Design review of a minibinder against a bacterial HigA family antidote protein

The target was a bacterial addiction module antidote protein of the HigA family, possibly a single domain of it. Such proteins are the antitoxins of toxin–antitoxin pairs.

Target sequence: MIPTNRRLTHPGTILKEMYLKPQDVSLRALSEAAGISRKHLSRIVNGHVGISPEVAMKLAAALDTTPELWINAQRNVDMYDARQRLSEWKPTRVFGELQPLEGEARTAGRKSERR

Starting binder, 66 residues: MNLRELIDYMIKNYDLTEKQIKILRGMQKGLDELLAKPMSEEEKAEADAEYVPIARMQFNVWMQQQ

Backbone model:
Amino acid sequence: MIPTNRRLTHPGTILKEMYLKPQDVSLRALSEAAGISRKHLSRIVNGHVGISPEVAMKLAAALDTTPELWINAQRNVDMYDARQRLSEWKPTRVFGELQPLEGEARTAGRKSERR
Amino acid sequence: MNLRELIDYMIKNYDLTEKQIKILRGMQKGLDELLAKPMSEEEKAEADAEYVPIARMQFNVWMQQQ
Repeated sequence: MIPTNRRLTHPGTILKEMYLKPQDVSLRALSEAAGISRKHLSRIVNGHVGISPEVAMKLAAALDTTPELWINAQRNVDMYDARQRLSEWKPTRVFGELQPLEGEARTAGRKSERR
Repeated sequence: MNLRELIDYMIKNYDLTEKQIKILRGMQKGLDELLAKPMSEEEKAEADAEYVPIARMQFNVWMQQQ
């Protein structure tokens, strides 16, 4: 569930604070173990780039986690950010709606207006 | 259950190796350093709760490898 009080932690912060720092793993060591360039890892850790499925699989193997940990963390941040960008957005049309039988009562499908 | 409580429970109730205990305590230390930044108490609680599944997943991986 996406929290409403703060932006979710970027998976790069999780990687740095919960896996690398506690185990004293340098970016160089992780780069060599996982086959991900140090530059790419630095960008991930600093929150400048997200984690792709390939990177998630490599991190999982090197850190003995599941790939889902990384993918889900990335998806949650992406969804949170998208919700903020789309807070007032609405589609011009919703397909598949049946004609209302009792007139033109609009359903409140404006999630971007409620939080 | 917050992260500290979960980690304490795991350490007290399971025969974890010294390396595994160090990793779990390091996770708590990493979270504590993150929470040292200015945040409301609600934001701190959400951050703590966000990290609990990470510790559970890691513990489950160790238990399945035995």

The site took in the target's N-terminal loop around Asn5, Arg6 and Thr9, a helical stretch from Glu17 to Gln23, and the loop and helix from Asp64 to Leu69. The binder met it with its second and third helices. All structures and binding outcomes here were computed by a model, and none was measured.

1. Asp15Asn with Gln58Leu made predicted binding weaker than that of the starting design. The binder's Asp15 lay in a loop without steady target contact, whereas its Gln58, on helix 3, had hydrogen-bonded to the backbone of target Asp64. Leucine's side chain cannot make that bond, a plausible cause, but the mutant could not be placed with confidence and the two effects were not separated.

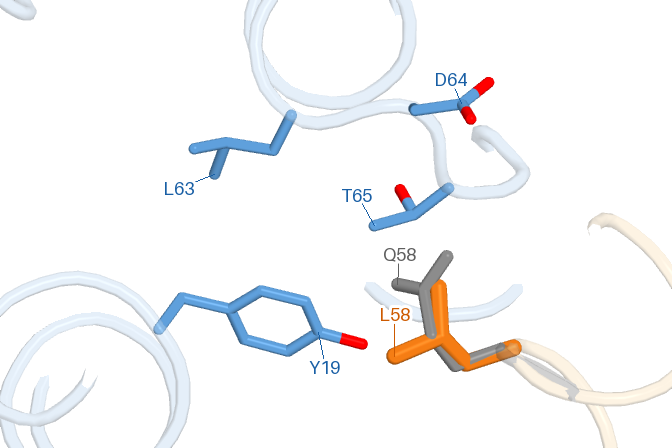
Gln58Leu overlaid on the earlier pose near target Tyr19 and Asp64, with the old side chain gray, the new one orange and target residues blue. The close-ups each come from a single predicted structure, whose polar contacts are dashed; a bond that most other predictions lack is treated as absent in the text.

2. With Tyr51Leu and Gln65Met, the modelled association seemed to hold. On helix 3, Leu51 kept the tyrosine's contact with target Met18 but lost its packing and hydrogen bond with Thr9. Met65 only grazed target Asp64, to which the glutamine had hydrogen-bonded, and binder Leu34 gained contact with target Glu17. Neither hydrogen bond appeared essential, though the new packing may have compensated. The starting design was retained.

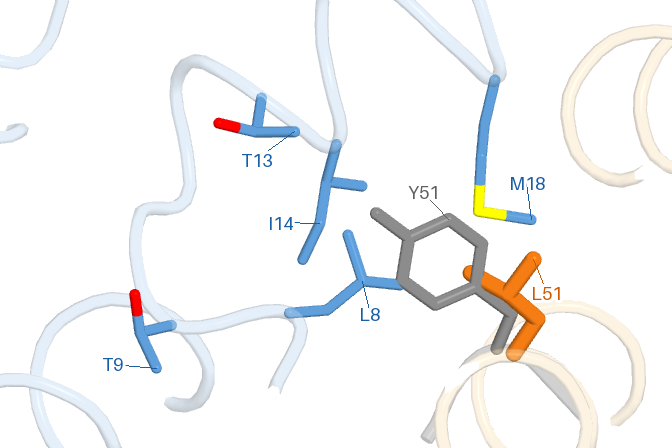
Tyr51Leu beside target Thr9 and Met18.

3. The mutant with Leu34Tyr and Glu50Thr had lower predicted affinity than the best design so far. Leu34, on helix 2, had made no steady contact. Glu50, on helix 3, had formed a salt bridge with target Arg6, rested against Leu8 and Thr9, and hydrogen-bonded to Thr9's backbone and side chain. Short, uncharged threonine probably could not sustain this network, although no reliable pose emerged and the bulky tyrosine may have contributed.

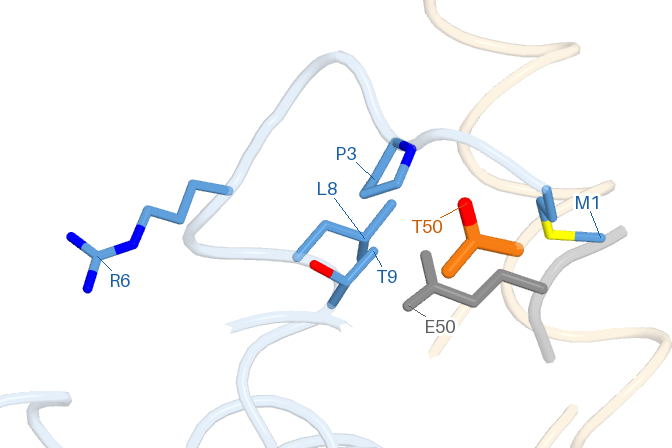
Glu50Thr with target Arg6, Leu8 and Thr9.

4. Introducing Leu34Met alone left predicted binding steady. The flexible methionine brushed target Thr9 and Thr13, where leucine had no lasting contact. So light a touch at the interface's edge apparently added little, and the substitution was not kept.

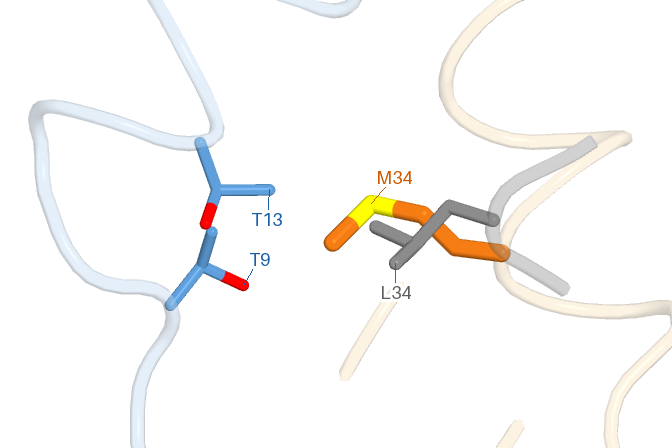
Leu34Met near target Thr9 and Thr13.

5. Carrying Gly26Leu and Gln58Tyr, the binder was impaired in predicted binding. Gly26, on helix 2, had just reached target Glu17 and Pro22, and leucine may have been too large for that gap. Tyrosine may equally have been unable to reproduce Gln58's hydrogen bond to the target's Asp64 backbone. With no trustworthy pose, either explanation remained open.

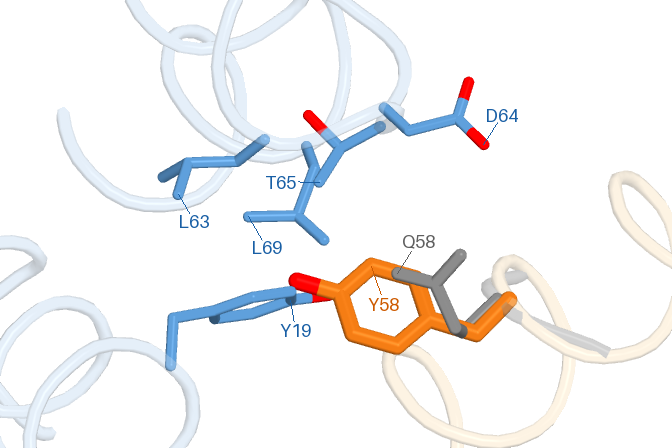
Gln58Tyr overlaid on the earlier pose near target Tyr19, Asp64 and Leu69.

6. After Ile54Leu and Asn60Ser, modelled binding moved downward. On helix 3, Ile54 had nestled against the target's hydrophobic Ile14, Met18 and Tyr19, while Asn60 had no steady partner. Leucine kept the nonpolar character with different branching, and serine shortened a side chain outside the interface. The mutant's placement was uncertain, and the old contacts did not explain the loss.

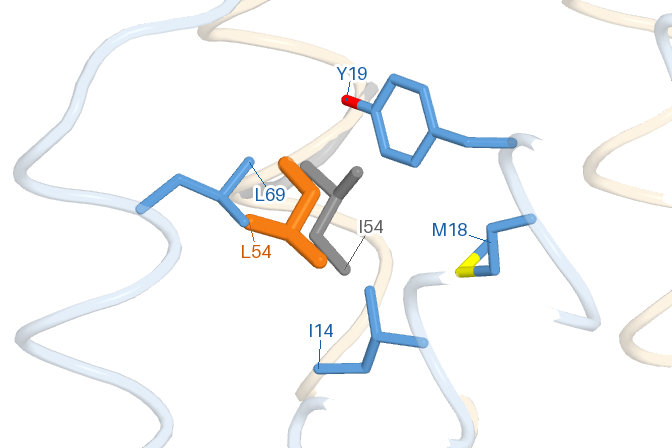
Ile54Leu overlaid on the earlier pose among target Ile14, Met18, Tyr19 and Leu69.

7. Glu46Asp made predicted binding no different. The helix 3 glutamate had hydrogen-bonded to target Asn5 and lain against Asn5 and Arg6, whereas the shorter aspartate touched Pro3 instead. The position seemed to tolerate a change of partners, at least with its negative charge preserved. Glu46 stayed.

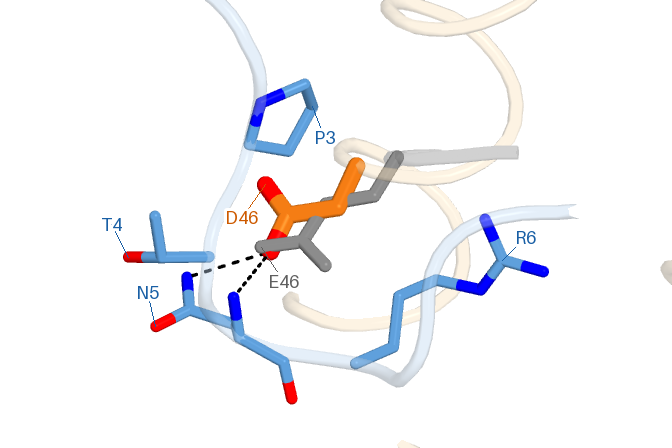
Glu46Asp beside the target loop from Pro3 to Arg6.

8. With Glu33Leu and Glu43Leu, the computed association appeared unchanged. On helix 2, Leu33 gave up a salt bridge with target Lys21 but also removed a negative charge near target Glu17, so the effects may have cancelled. On helix 3, Leu43 leaned on target Arg6 as the glutamate had, suggesting that this contact did not require a charge. Neither was adopted.

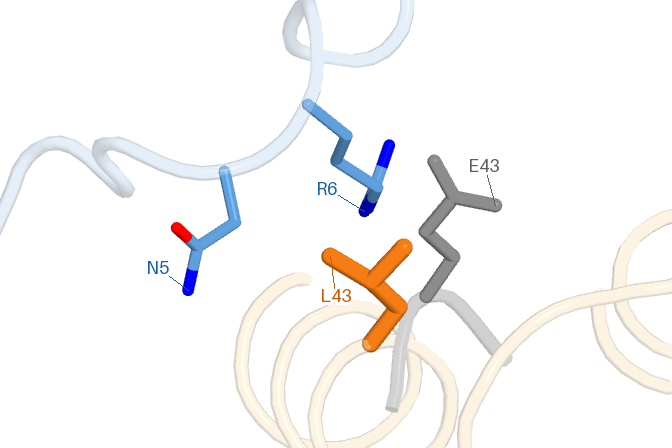
Glu43Leu next to target Asn5 and Arg6.

9. The Glu42Ala mutant matched the best design so far in predicted affinity. Both side chains at this helix 3 position only skimmed target Asn5, so there was apparently little to lose. Binder Glu46 gained a hydrogen bond to the backbone of target Thr4 without evident benefit, and the starting design still stood.

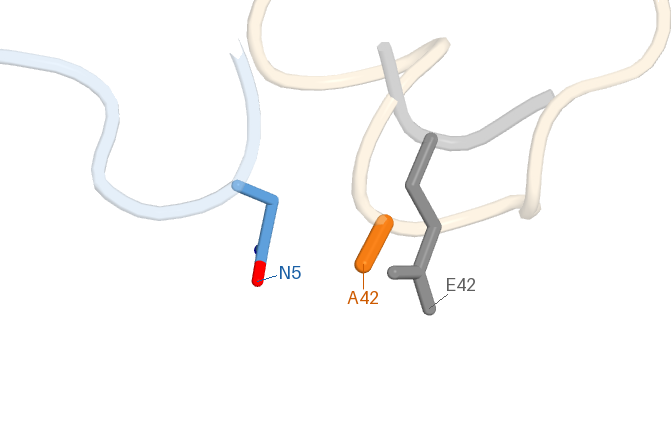
Glu42Ala near target Asn5.

10. Introducing Gly26Ala gave much tighter predicted binding. Alanine kept glycine's light contacts with target Glu17 and Pro22 and also reached Met18. Elsewhere, binder Met57 gained packing against target Glu68 and binder Glu33 no longer sat close to the like-charged Glu17, while binder Glu50 and Ile54 lost packing with target Thr9 and Ile14, respectively. The direct gain was small for so large an effect. Alanine favors a helix more than glycine does, so it may have steadied helix 2 while filling a shallow gap. This mutant became the best design so far.

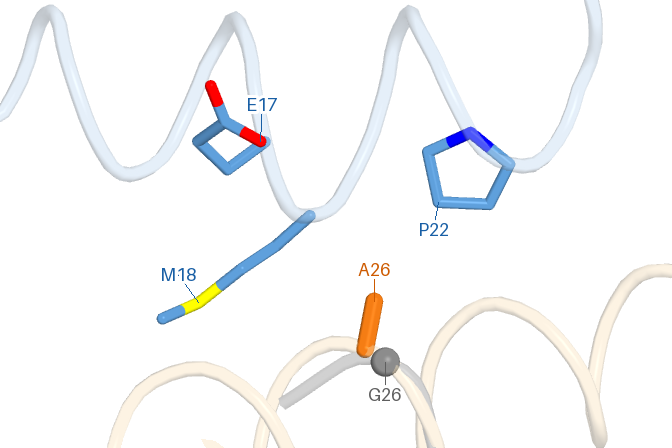
Gly26Ala, with the old binder overlaid on the new pose, facing target Glu17, Met18 and Pro22.

11. Carrying Gln58Leu as its only new substitution, the binder was greatly impaired in predicted binding. In the Ala26 design, Gln58 had lain against target Tyr19 and hydrogen-bonded to both Tyr19 and the Asp64 backbone. Leucine, similar in size but nonpolar, yielded no dependable pose. This isolated the substitution and suggested that the amide's hydrogen bonds mattered, consistent with mutants 1 and 5.

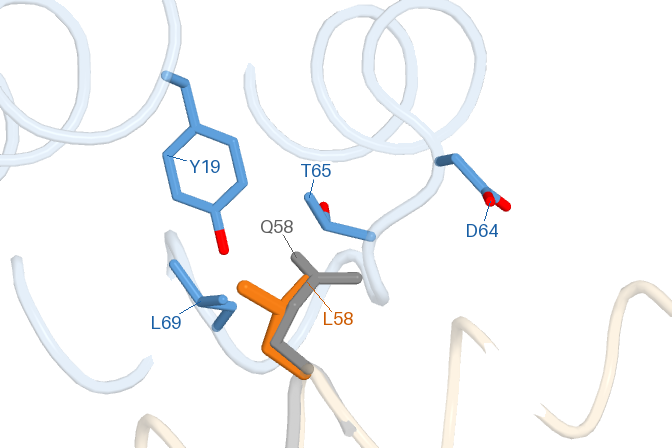
Gln58Leu overlaid on the earlier pose near target Tyr19, Asp64, Thr65 and Leu69.

12. After Glu50Ala and Met57Thr, modelled binding moved sharply downward. Ala50 kept none of the glutamate's contacts with target Arg6, Leu8 and Thr9, and Thr57 none of the methionine's with target Thr66, Glu68 and Leu69. The binder shifted, losing further contacts, including its Tyr51 hydrogen bond to target Thr9. New packing by binder Leu34 and Ile54 did not compensate, and binder Lys37 came close to the like-charged target Arg7. Shortening both side chains probably removed two supports of helix 3, but their shares were unknown.

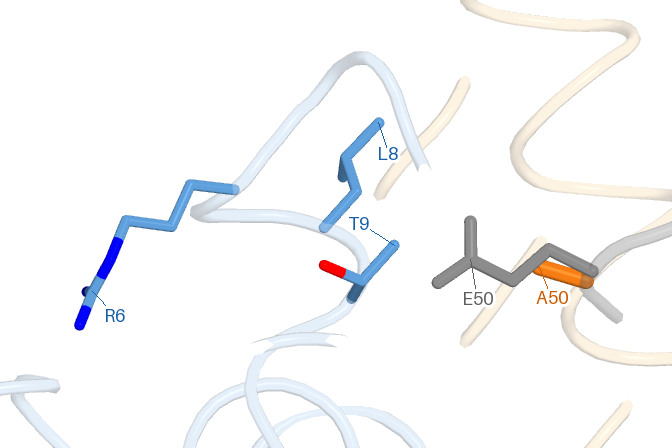
Glu50Ala opposite target Arg6, Leu8 and Thr9.

13. Asp15Asn with Ile54Leu made predicted binding stronger. Binder residue 15 remained away from the target. In the Ala26 design, Ile54 had rested on target Leu69, and Leu54 kept that contact while also reaching Ile14. A better hydrophobic fit was plausible, but the loss of charge at 15 could also have helped. Each substitution had appeared in a poorer mutant, 1 or 6, so the accompanying change or the Ala26 background apparently mattered. Both were carried forward.

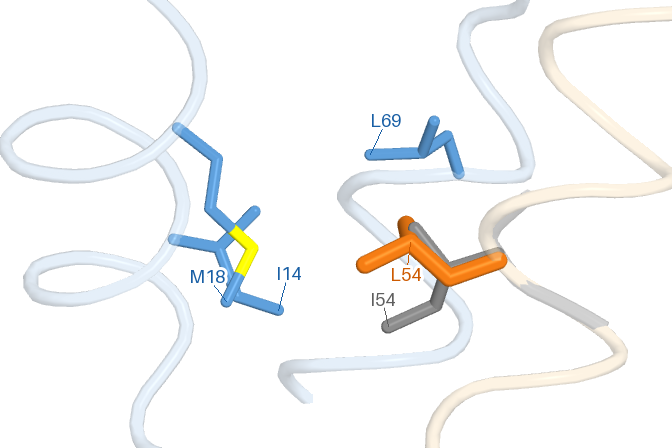
Ile54Leu among target Ile14, Met18 and Leu69.

14. With Lys22Val and Glu43Asn, the predicted association seemed to deteriorate greatly. Val22, on helix 2, still lay against target Pro22. Asn43 only brushed target Asn5 and Arg6, where the glutamate had sat firmly against Asn5. These modest changes did not explain so large a drop. Valine and asparagine both suit helices less than the residues they replaced, which may have contributed.

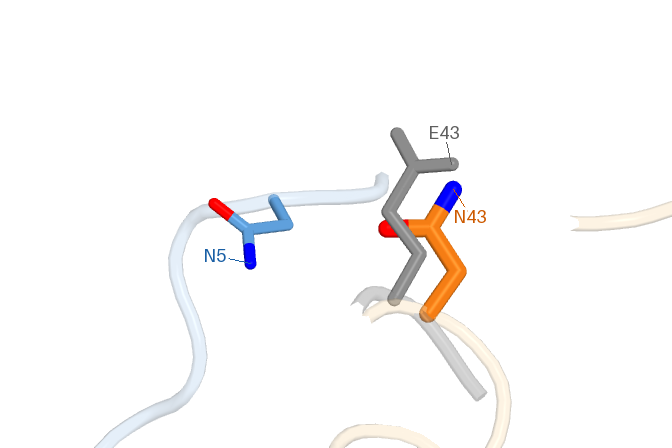
Glu43Asn beside target Asn5.

15. The mutant with Lys37Met and Glu50Met had far lower predicted affinity than the best design so far, and no convincing pose. Lys37 had been a loop residue without steady target contact. Methionine offered length at 50, but no carboxylate to pair with target Arg6 or hydrogen-bond to Thr9. Together with mutants 3 and 12, this pointed to a need for glutamate's chemistry, although Glu50 was never replaced alone.

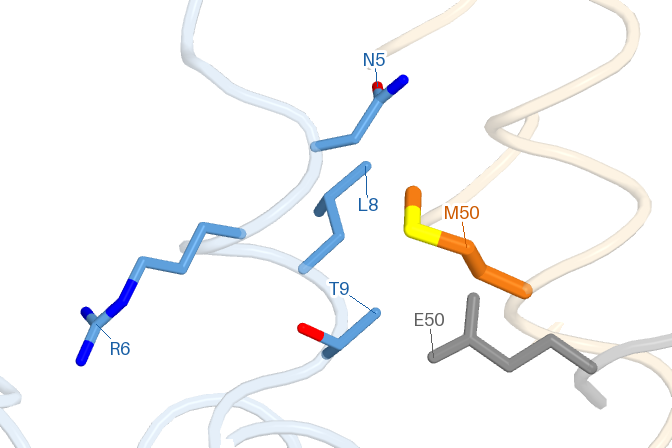
Glu50Met with target Asn5, Arg6, Leu8 and Thr9.

16. Introducing Lys19Tyr and Leu34Ile gave much looser predicted binding. On helix 2, Lys19 had only grazed target Gln23, and Leu34 target Arg6. The model could not settle the mutant on the target, and those faint contacts did not account for the decline. An aromatic ring or a β-branched side chain might have disturbed the helix's fit.

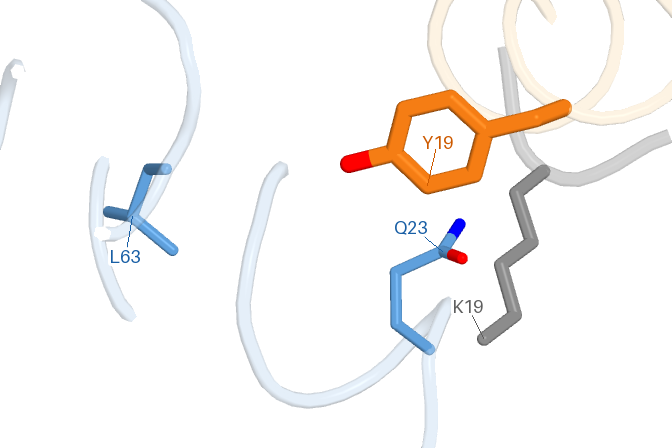
Lys19Tyr near target Gln23 and Leu63.

17. Carrying Leu3Ala and Gly30Val, the binder was improved in predicted binding. Residue 3, on helix 1, had no steady target contact before or after. On helix 2, Gly30 had scarcely reached target Met18, whereas Val30 sat snugly against Glu17 and Met18. Binder Glu42 and Glu46 gained hydrogen bonds to target Asn5, while binder Ala26, Met27 and Leu54 lost packing with target Met18, Tyr19 and Ile14, respectively. Filling the space beside glycine was the likelier cause, though it was not tested alone. Both substitutions entered the best design so far.

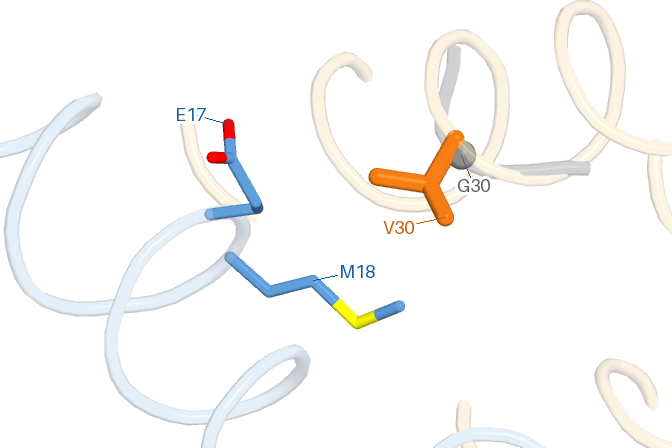
Gly30Val facing target Glu17 and Met18.

18. After Glu46Lys and Gln65Glu, modelled binding moved steeply downward. Glu46 had lain against target Thr4 and Asn5 and hydrogen-bonded to Asn5's side chain and backbone. Lys46 held none of this and brought a positive charge toward a loop bearing target Arg6 and Arg7. Glu65 replaced a hydrogen bond to target Asp64 with a like-charge approach. The pose shifted, and binder Val30, Glu42 and Ala47 also lost contacts. Because mutants 2 and 7 had tolerated other residues at these positions, repulsion at one or both seemed likelier than the lost bonds alone.

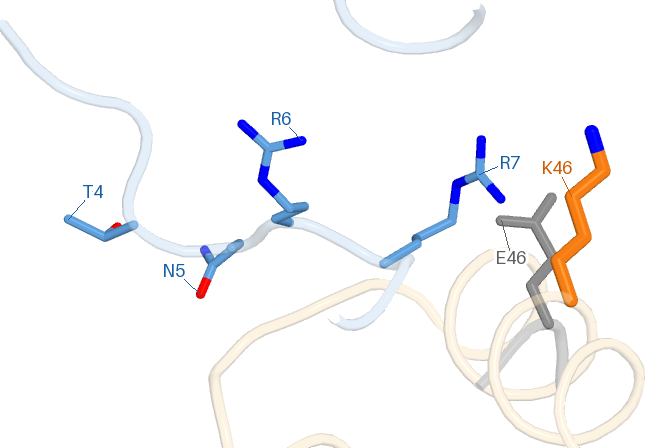
Glu46Lys beside target Thr4, Asn5, Arg6 and Arg7.

19. Leu34Arg with Leu54Gln made predicted binding far weaker, leaving no credible pose. Leu54 had been seated against target Met18 and Leu69, a nonpolar patch probably ill suited to an amide. Leu34 had lightly touched target Arg6 and Thr9, so arginine there may have been repelled by Arg6. Either could have caused the loss.

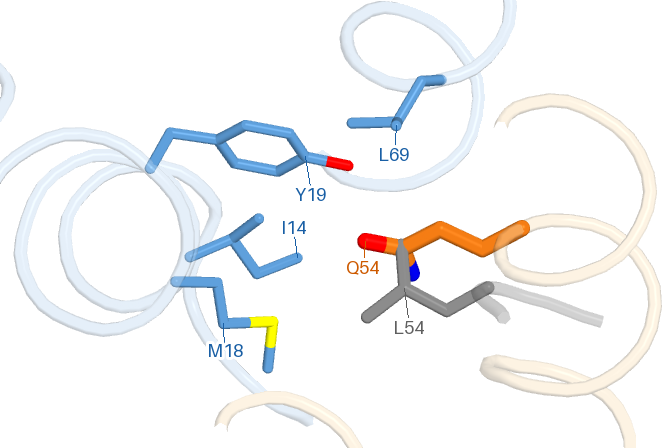
Leu54Gln among target Ile14, Met18, Tyr19 and Leu69.

The best design overall was mutant 17, carrying Leu3Ala, Asp15Asn, Gly26Ala, Gly30Val and Ile54Leu. Its interface was modelled with confidence, and its predicted binding was far better than the start's.

Final sequence: MNARELIDYMIKNYNLTEKQIKILRAMQKVLDELLAKPMSEEEKAEADAEYVPLARMQFNVWMQQQ

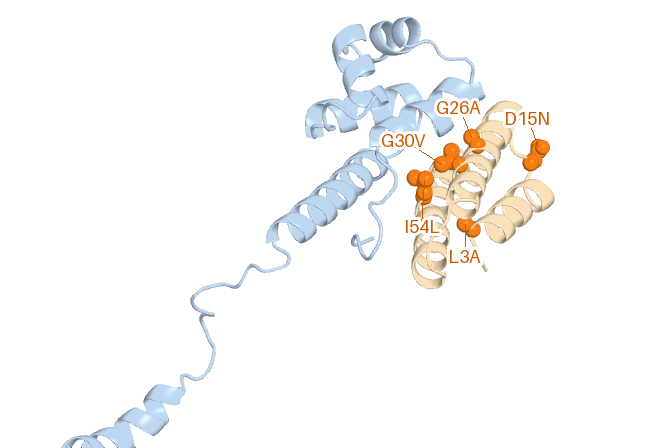
The final complex, with the target pale blue, the binder pale orange and side chains differing from the start as orange spheres.

The predictions favored a hydrophobic center flanked by polar anchors. On binder helix 2, they favored compact nonpolar residues over glycine: Ala26 against target Pro22, the only gain traced to a single substitution, and probably Val30 against target Glu17 and Met18. Binder Ile23 and Met27 added packing with target Tyr19 and Met18. On helix 3, they favored a hydrophobic residue at 54 against target Met18 and Leu69, and probably the long Met57 against Glu68 and Leu69.

The favored anchors were the binder's Gln58 amide, hydrogen-bonded to target Tyr19 and the Asp64 backbone, and its Glu50 carboxylate, engaging target Arg6 and Thr9. Either acidic residue served at binder position 46, and a neutral one at 65. The predictions argued most directly against leucine at 58. From paired substitutions, they also argued against losing Glu50, shortening Met57, putting a polar residue at 54, and placing positive charge near the target's Arg6 loop or negative charge beside its Asp64.